Engineer: The target is a DUF192 domain-containing protein from Burkholderiales, possibly just one domain of it: MHVIKAEVARTPEQQATGMMFRRDMPGNEGMLFVNDEAGVRCFWMKNTLVPITIAFIADDGTIVNLADMAPQSEQSHCSAQPVRLALEMKQGWFARRGIAAGFRLRGAPFGNR

The starting antibody Fv is: VH: QVQLVQSGAEVKKPGSSVKVSCKASGGSISDFGISWVRQAPGQGLEWMGWIISIVGIPNYAQKFQGRVIITADESSNTAYMELNSLKSEDTAVYYCAKIPAYKNPRQWTLLGGYLGIWGQGTMVTVSS VL: DIVLTQTPLSLPVSLGDQASISCRSSQSFVNKSIRNQLHWYLQKPGQSPKLLIYKISKRASGVPDRFSGSGSGTDFTLKISRVEAEDLGVYFCSQFYSINQRTFGAGTKLELK

Where does it sit?

Analyst: All structures and binding effects here are computed estimates, untested by experiment. Numbering is sequential along each chain; HC and LC mark the antibody's heavy and light chains, and unmarked residues are the target's. HC CDR-H3 runs along the target's Val40 to Trp44 segment, making backbone hydrogen bonds, while HC Arg106 forms a salt bridge with Glu88. The LC loops meet Glu37, Val40, Asp59 and Ala80 to Pro82.

Engineer: Is LC Q37L a gain-of-affinity substitution?

Analyst: Yes, predicted affinity improves. In CDR-L1, LC Gln37 only grazes Ala38 and Pro82, whereas leucine rests against Pro82. A nonpolar side chain probably suits the proline ring better than an amide does. This mutant becomes the running best.

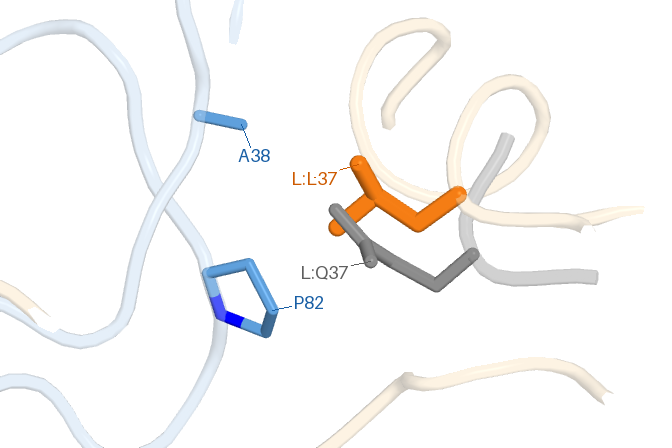
LC Q37L beside Ala38 and Pro82, with the old side chain gray, the new one orange and target residues blue. Dashes in these pictures mark polar contacts in a single prediction; the text follows the consensus of the predictions, so the two can differ.

Engineer: Describe how the LC Y97F mutant binds compared with the running best.

Analyst: It is predicted to bind about as well. Either ring at this CDR-L3 position merely brushes Gln81 and Pro82, so the hydroxyl seems dispensable. HC Gln107 loses its hydrogen bond to Arg41 without evident cost. Tyrosine stays.

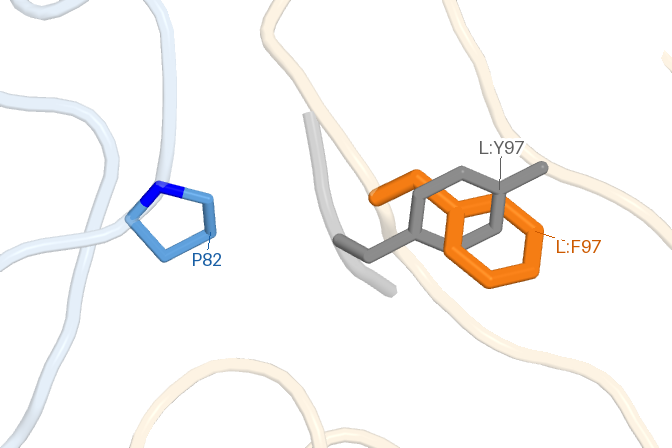
LC Y97F beside Pro82.

Engineer: How do HC N104L, HC G112A and LC K32R together alter the interaction?

Analyst: They leave the modeled strength essentially unaltered. In CDR-H3, HC Leu104 leans on Gln15 where asparagine met Ala16, and HC Ala112 keeps glycine's backbone bond to Ala38. In CDR-L1, LC Arg32 lies against Arg113, which lysine hardly reached. HC Arg106 gains a hydrogen bond to Thr48, while HC Gln107 loses its bond to Arg41. None of the three is kept.

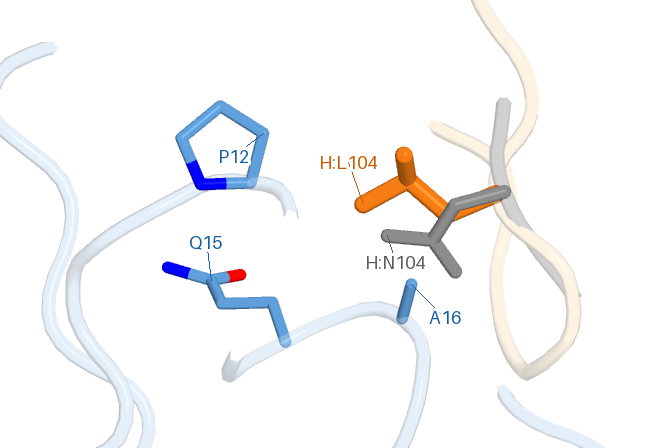
HC N104L with Pro12, Gln15 and Ala16.

Engineer: Assess whether HC G33A, HC I34V and HC Y102R damage binding.

Analyst: They don't; predicted binding improves. HC positions 33 and 34, in CDR-H1, have no stable target contact before or after, and HC Arg102 in CDR-H3 gives up tyrosine's faint touch on Pro12. Elsewhere, HC Val55 in CDR-H2 now meets Ser76. The loops may settle differently, but the contacts don't identify a responsible substitution. All three enter the running best.

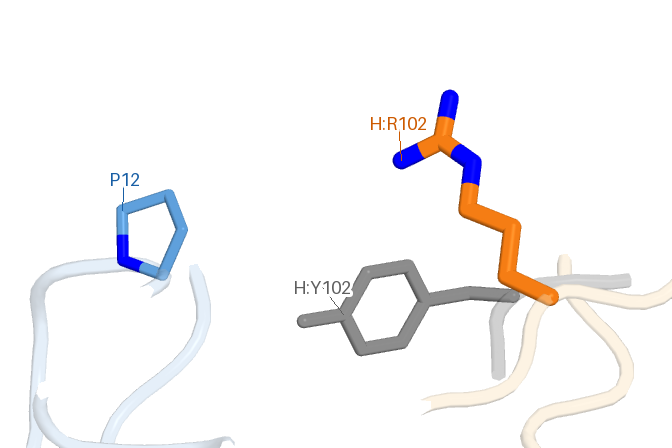
HC Y102R near Pro12.

Engineer: What would you expect LC I99V to do to binding strength, if anything?

Analyst: Probably nothing, by the prediction. Like isoleucine, valine in this CDR-L3 position nestles against Val40 and Ala80 and bonds to Ala80 backbone to backbone. The extra carbon appears unnecessary, though isoleucine stays.

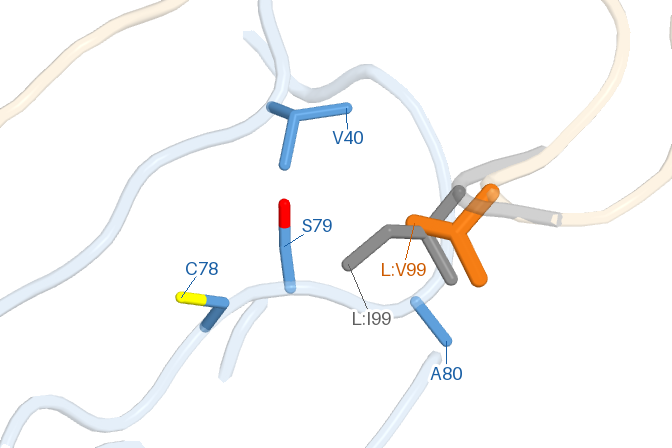
LC I99V with Val40, Cys78, Ser79 and Ala80.

Engineer: Do HC L110I, HC G112R and LC I34L bring a gain in affinity?

Analyst: No, computed affinity is about unchanged. HC Ile110 preserves the backbone bond to Val40, and LC Leu34 in CDR-L1 covers Gln81 and Pro82 as isoleucine does. HC Arg112 trades glycine's marginal contact with Ala38 for a salt bridge to Glu37. Such a bridge may barely repay the cost of shedding water. The running best stands.

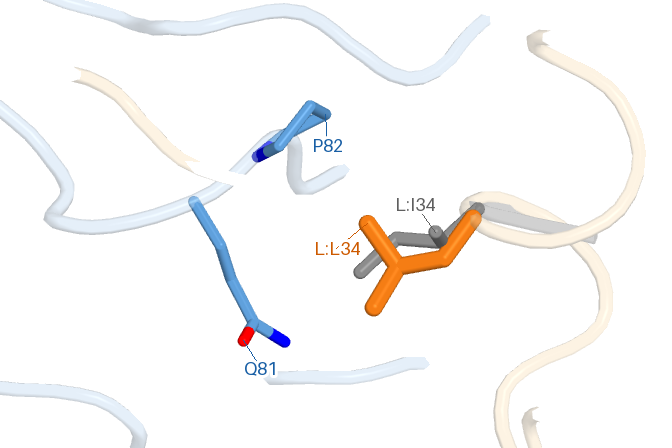
LC I34L against Gln81 and Pro82.

Engineer: How does the LC K55R mutant compare with the running best?

Analyst: It is expected to bind much the same. LC Lys55 in CDR-L2 already forms a salt bridge with Glu37; arginine keeps it and adds some packing against that residue. Either positive side chain seems adequate, and lysine remains.

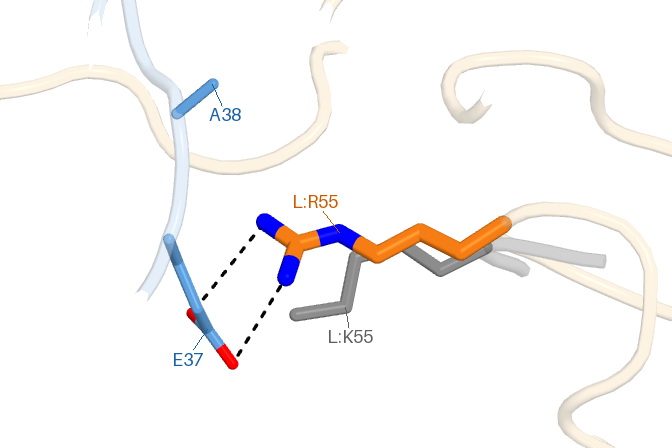
LC K55R with Glu37 and Ala38.

Engineer: State how LC Y97V alters the interaction.

Analyst: The predicted strength hardly moves. Valine skims Gln81 and Pro82 just as tyrosine does, and HC Leu110 picks up packing against Val40. LC position 97 apparently needs no aromatic ring. The substitution is not adopted.

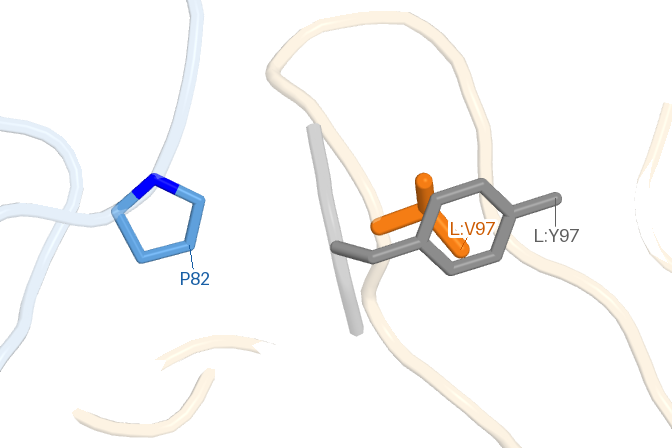
LC Y97V near Pro82.

Engineer: Do LC S33R, LC I34K and LC Y97G harm binding?

Analyst: They do; modeled binding suffers. LC Ser33 in CDR-L1 hydrogen-bonds to Asp59 and touches Arg84. Arginine instead bonds to the Asp36 backbone and brings its positive charge close to Arg84. LC Lys34 abandons isoleucine's hold on Gln81 and Pro82, LC Gly97 loses tyrosine's light contact there, and LC Ile99 leaves Val40.

New contacts from HC Trp108 to Cys42 and LC Asn31 to Asp59 don't compensate. Repulsion and lost nonpolar packing are both plausible causes, and the mutant is dropped.

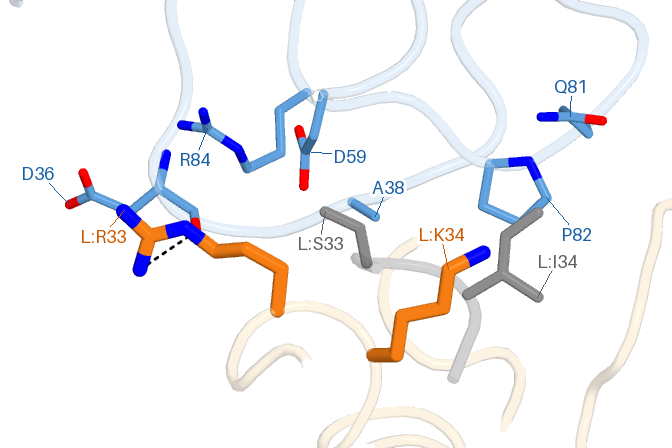
LC S33R and LC I34K with Asp36, Ala38, Asp59, Gln81, Pro82 and Arg84.

Engineer: What should HC R106N, HC L111R and LC S33R do to binding strength?

Analyst: Weaken it greatly, according to the prediction. HC Arg106 reaches Met20, pairs with Glu88 and uses its side chain to hydrogen-bond to the Trp44 backbone. The shorter, neutral asparagine loses all that, though it keeps the main-chain bond to Trp44 and the Ala16 contact, and bonds to the Gln15 backbone.

HC Arg111 gains a salt bridge to Glu37, which leucine only skirted, and LC Arg33 lies against Asp59 and Asp60 without serine's hydrogen bond. Losing HC Arg106 is the likeliest cause, but it isn't isolated. Nothing carries forward.

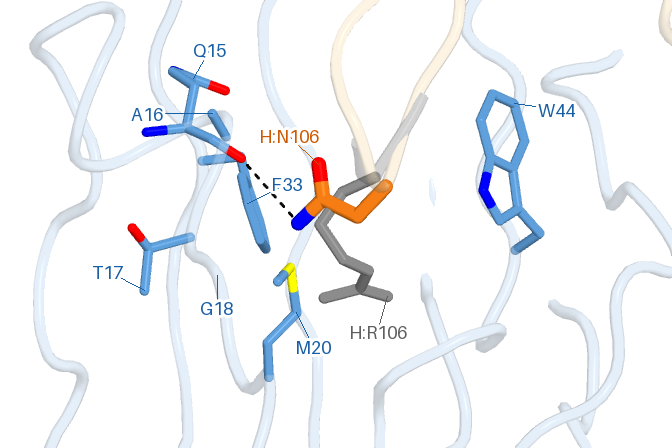
HC R106N with Gln15, Ala16, Gly18, Met20, Phe33 and Trp44.

Engineer: Is the combination of HC V55Q, HC N104V and LC S33Y a gain in affinity?

Analyst: No, it reduces predicted affinity. HC Gln55 meets Cys78 where valine met Ser76, and HC Val104 retains the Ala16 contact. LC Tyr33 lies across Asp59 and Arg84 without serine's hydrogen bond, and LC Ile99 again loses Val40. A bulky residue at LC position 33 may disturb neighboring loops, but the blame can't be separated. The running best holds.

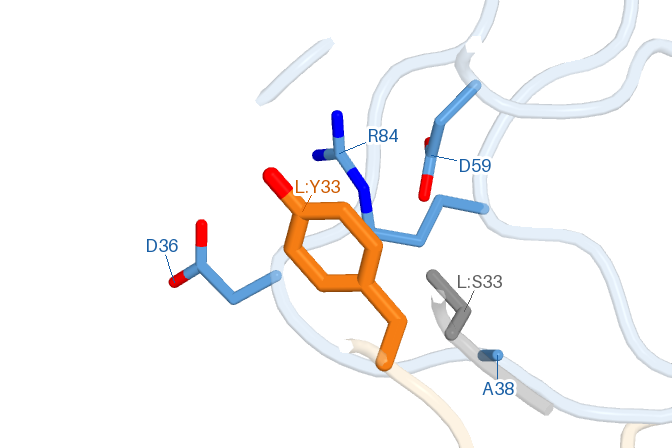
LC S33Y with Asp36, Ala38, Asp59 and Arg84.

Engineer: Describe how the LC F96V mutant binds relative to the running best.

Analyst: About equally, in the model. LC Phe96 in CDR-L3 presses against Val40 and Pro82, while valine scarcely reaches Pro82. HC Leu110 gains contact with Val40, which may offset the loss. Phenylalanine is retained.

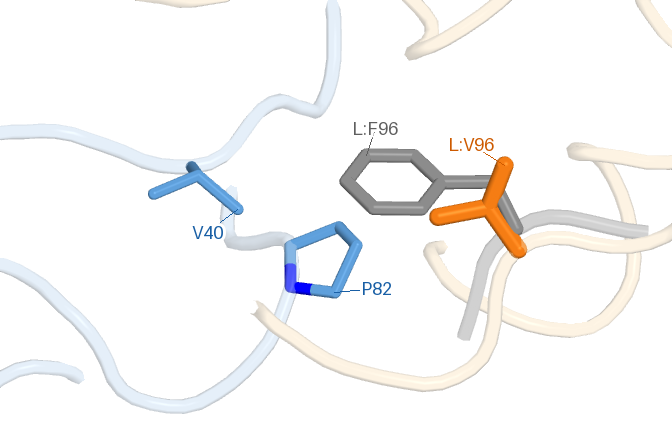
LC F96V with Val40 and Pro82.

Engineer: How do HC R106H, LC K32S and LC F96A change the interaction?

Analyst: The predicted interaction is sharply diminished. HC His106 keeps the main-chain bond to Trp44, bonds to the Gln15 and Ala16 backbones and touches Phe43, but loses Glu88, Met20 and the side-chain bond to Trp44. LC Ser32 drops lysine's slight contact with Asp59, and LC Ala96 gives up most of phenylalanine's packing.

HC Thr109 also loses its bond to Arg41, and LC Ile34 leaves Pro82, while packing grows at Val40 and Glu37. Both mutants lacking HC Arg106 fare badly, suggesting that its reach and charge matter, though each has other substitutions. This one is set aside.

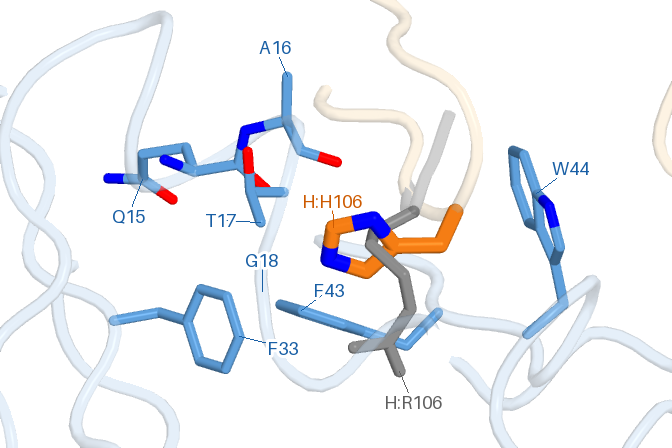
HC R106H with Gln15, Ala16, Gly18, Phe33, Phe43 and Trp44.

Engineer: Assess whether HC L111I, LC S33E and LC I34L damage binding.

Analyst: They don't; computed binding is stable. HC Ile111 makes firmer contact with Glu37, and LC Leu34 keeps Pro82 but not Gln81. LC Glu33 loses the Asp59 hydrogen bond yet stays against Arg84. So that bond seems inessential, and glutamate may suit the positive neighbor better than arginine or tyrosine does. The running best is unchanged.

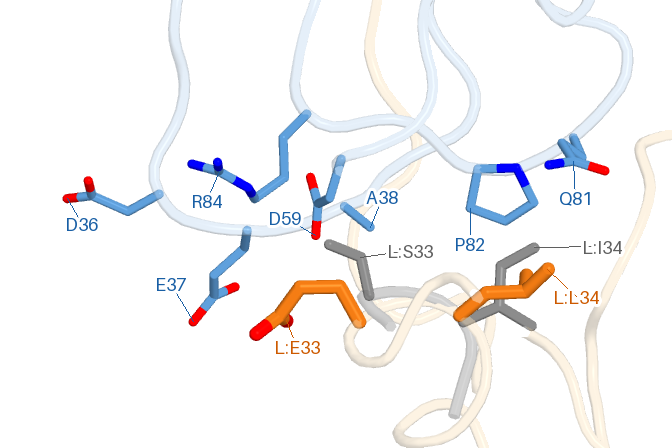
LC S33E and LC I34L with Asp36, Glu37, Asp59, Gln81, Pro82 and Arg84.

Engineer: What effect, if any, would you expect from HC W108V?

Analyst: It should strengthen binding greatly, the prediction says. Valine in the middle of CDR-H3 retains tryptophan's backbone bond to Cys42 and its packing against Trp44. The gains lie elsewhere: HC Ile54 reaches Trp44, HC Val55 reaches Cys42, and HC Leu111 settles against Glu37.

Removing the large ring plausibly lets CDR-H2 close in, and valine's branched side chain favors an extended backbone suited to pairing with a strand. This mutant becomes the running best.

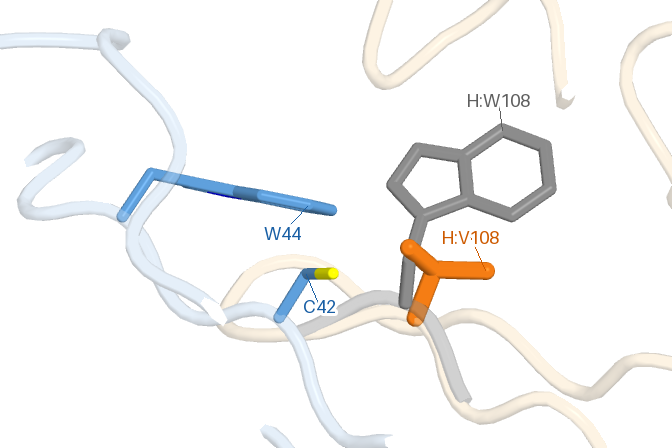
HC W108V with Cys42 and Trp44.

Engineer: Does LC K32R on its own raise affinity?

Analyst: No, predicted affinity is about the same. Lysine only brushes Asp59, and arginine does likewise while just reaching Arg113. This position appears peripheral, and lysine stays.

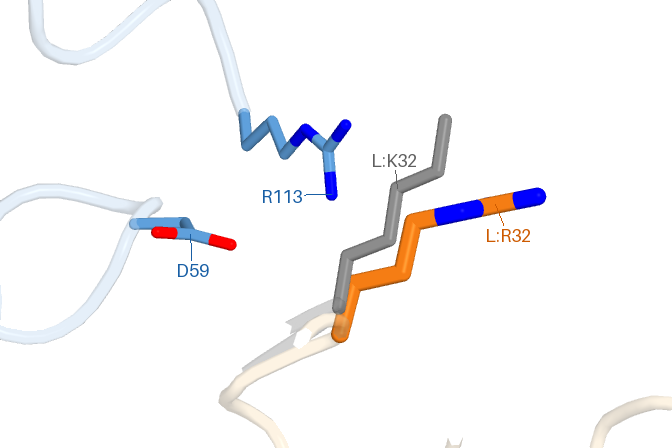
LC K32R near Asp59 and Arg113.

Engineer: How does the mutant with HC Q107V, LC K32N and LC Y97V compare with the running best?

Analyst: It is predicted to bind far more weakly. HC Val107 keeps glutamine's contact with Phe43 but cannot supply its hydrogen bond to Gln15. LC Asn32 and LC Val97 remain as marginal as their predecessors, although LC Ser33 loses a backbone bond to Asp59. Since LC Y97V alone was neutral in an earlier background, HC Q107V is the leading suspect, without being isolated. The mutant is not kept.

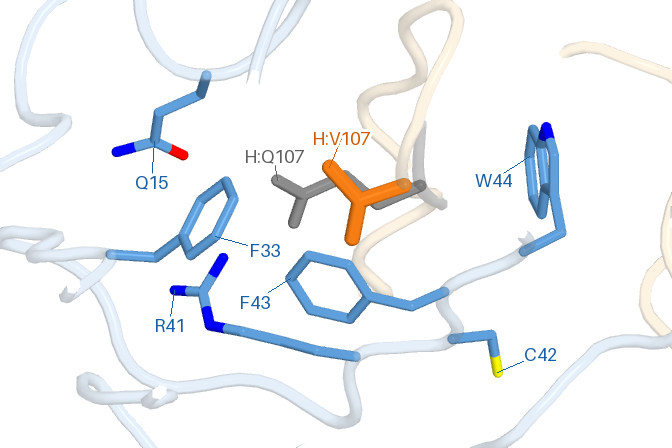
HC Q107V with Gln15, Phe33, Arg41, Cys42, Phe43 and Trp44.

Engineer: Which design is best overall?

Analyst: The one combining LC Q37L with HC G33A, I34V, Y102R and W108V. It has a confidently modeled interface and is predicted to bind far better than the start: VH: QVQLVQSGAEVKKPGSSVKVSCKASGGSISDFAVSWVRQAPGQGLEWMGWIISIVGIPNYAQKFQGRVIITADESSNTAYMELNSLKSEDTAVYYCAKIPARKNPRQVTLLGGYLGIWGQGTMVTVSS VL: DIVLTQTPLSLPVSLGDQASISCRSSQSFVNKSIRNLLHWYLQKPGQSPKLLIYKISKRASGVPDRFSGSGSGTDFTLKISRVEAEDLGVYFCSQFYSINQRTFGAGTKLELK

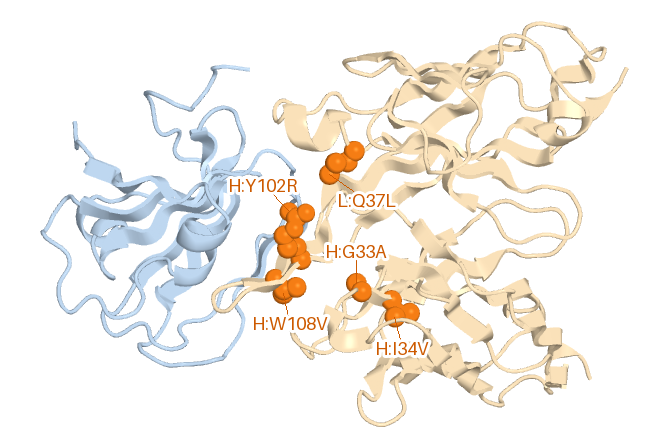
The final complex, with the target pale blue, the binder pale orange and the changed side chains as orange spheres.

Engineer: What does this target want from a binder?

Analyst: The predictions favor a CDR-H3 whose backbone pairs with Val40, Cys42 and Trp44. They favor compact valine over tryptophan at HC position 108, with nonpolar HC Ile54 and HC Val55 closing in alongside. Long, positive HC Arg106 facing Glu88 and polar HC Gln107 facing Gln15 look worth preserving, though that evidence comes from combined substitutions.

On the LC, they favor nonpolar side chains at positions 34, 37, 96 and 99 around Pro82 and Val40, especially leucine at 37. Either lysine or arginine serves at LC position 55, opposite Glu37, while LC positions 32 and 97 show some latitude.

Extra salt bridges to Glu37 bring no evident predicted benefit. The substitutions to avoid, all seen in combinations predicted to bind more weakly, are chiefly shorter residues at HC position 106, valine at HC position 107, arginine or tyrosine at LC position 33, and lysine at LC position 34.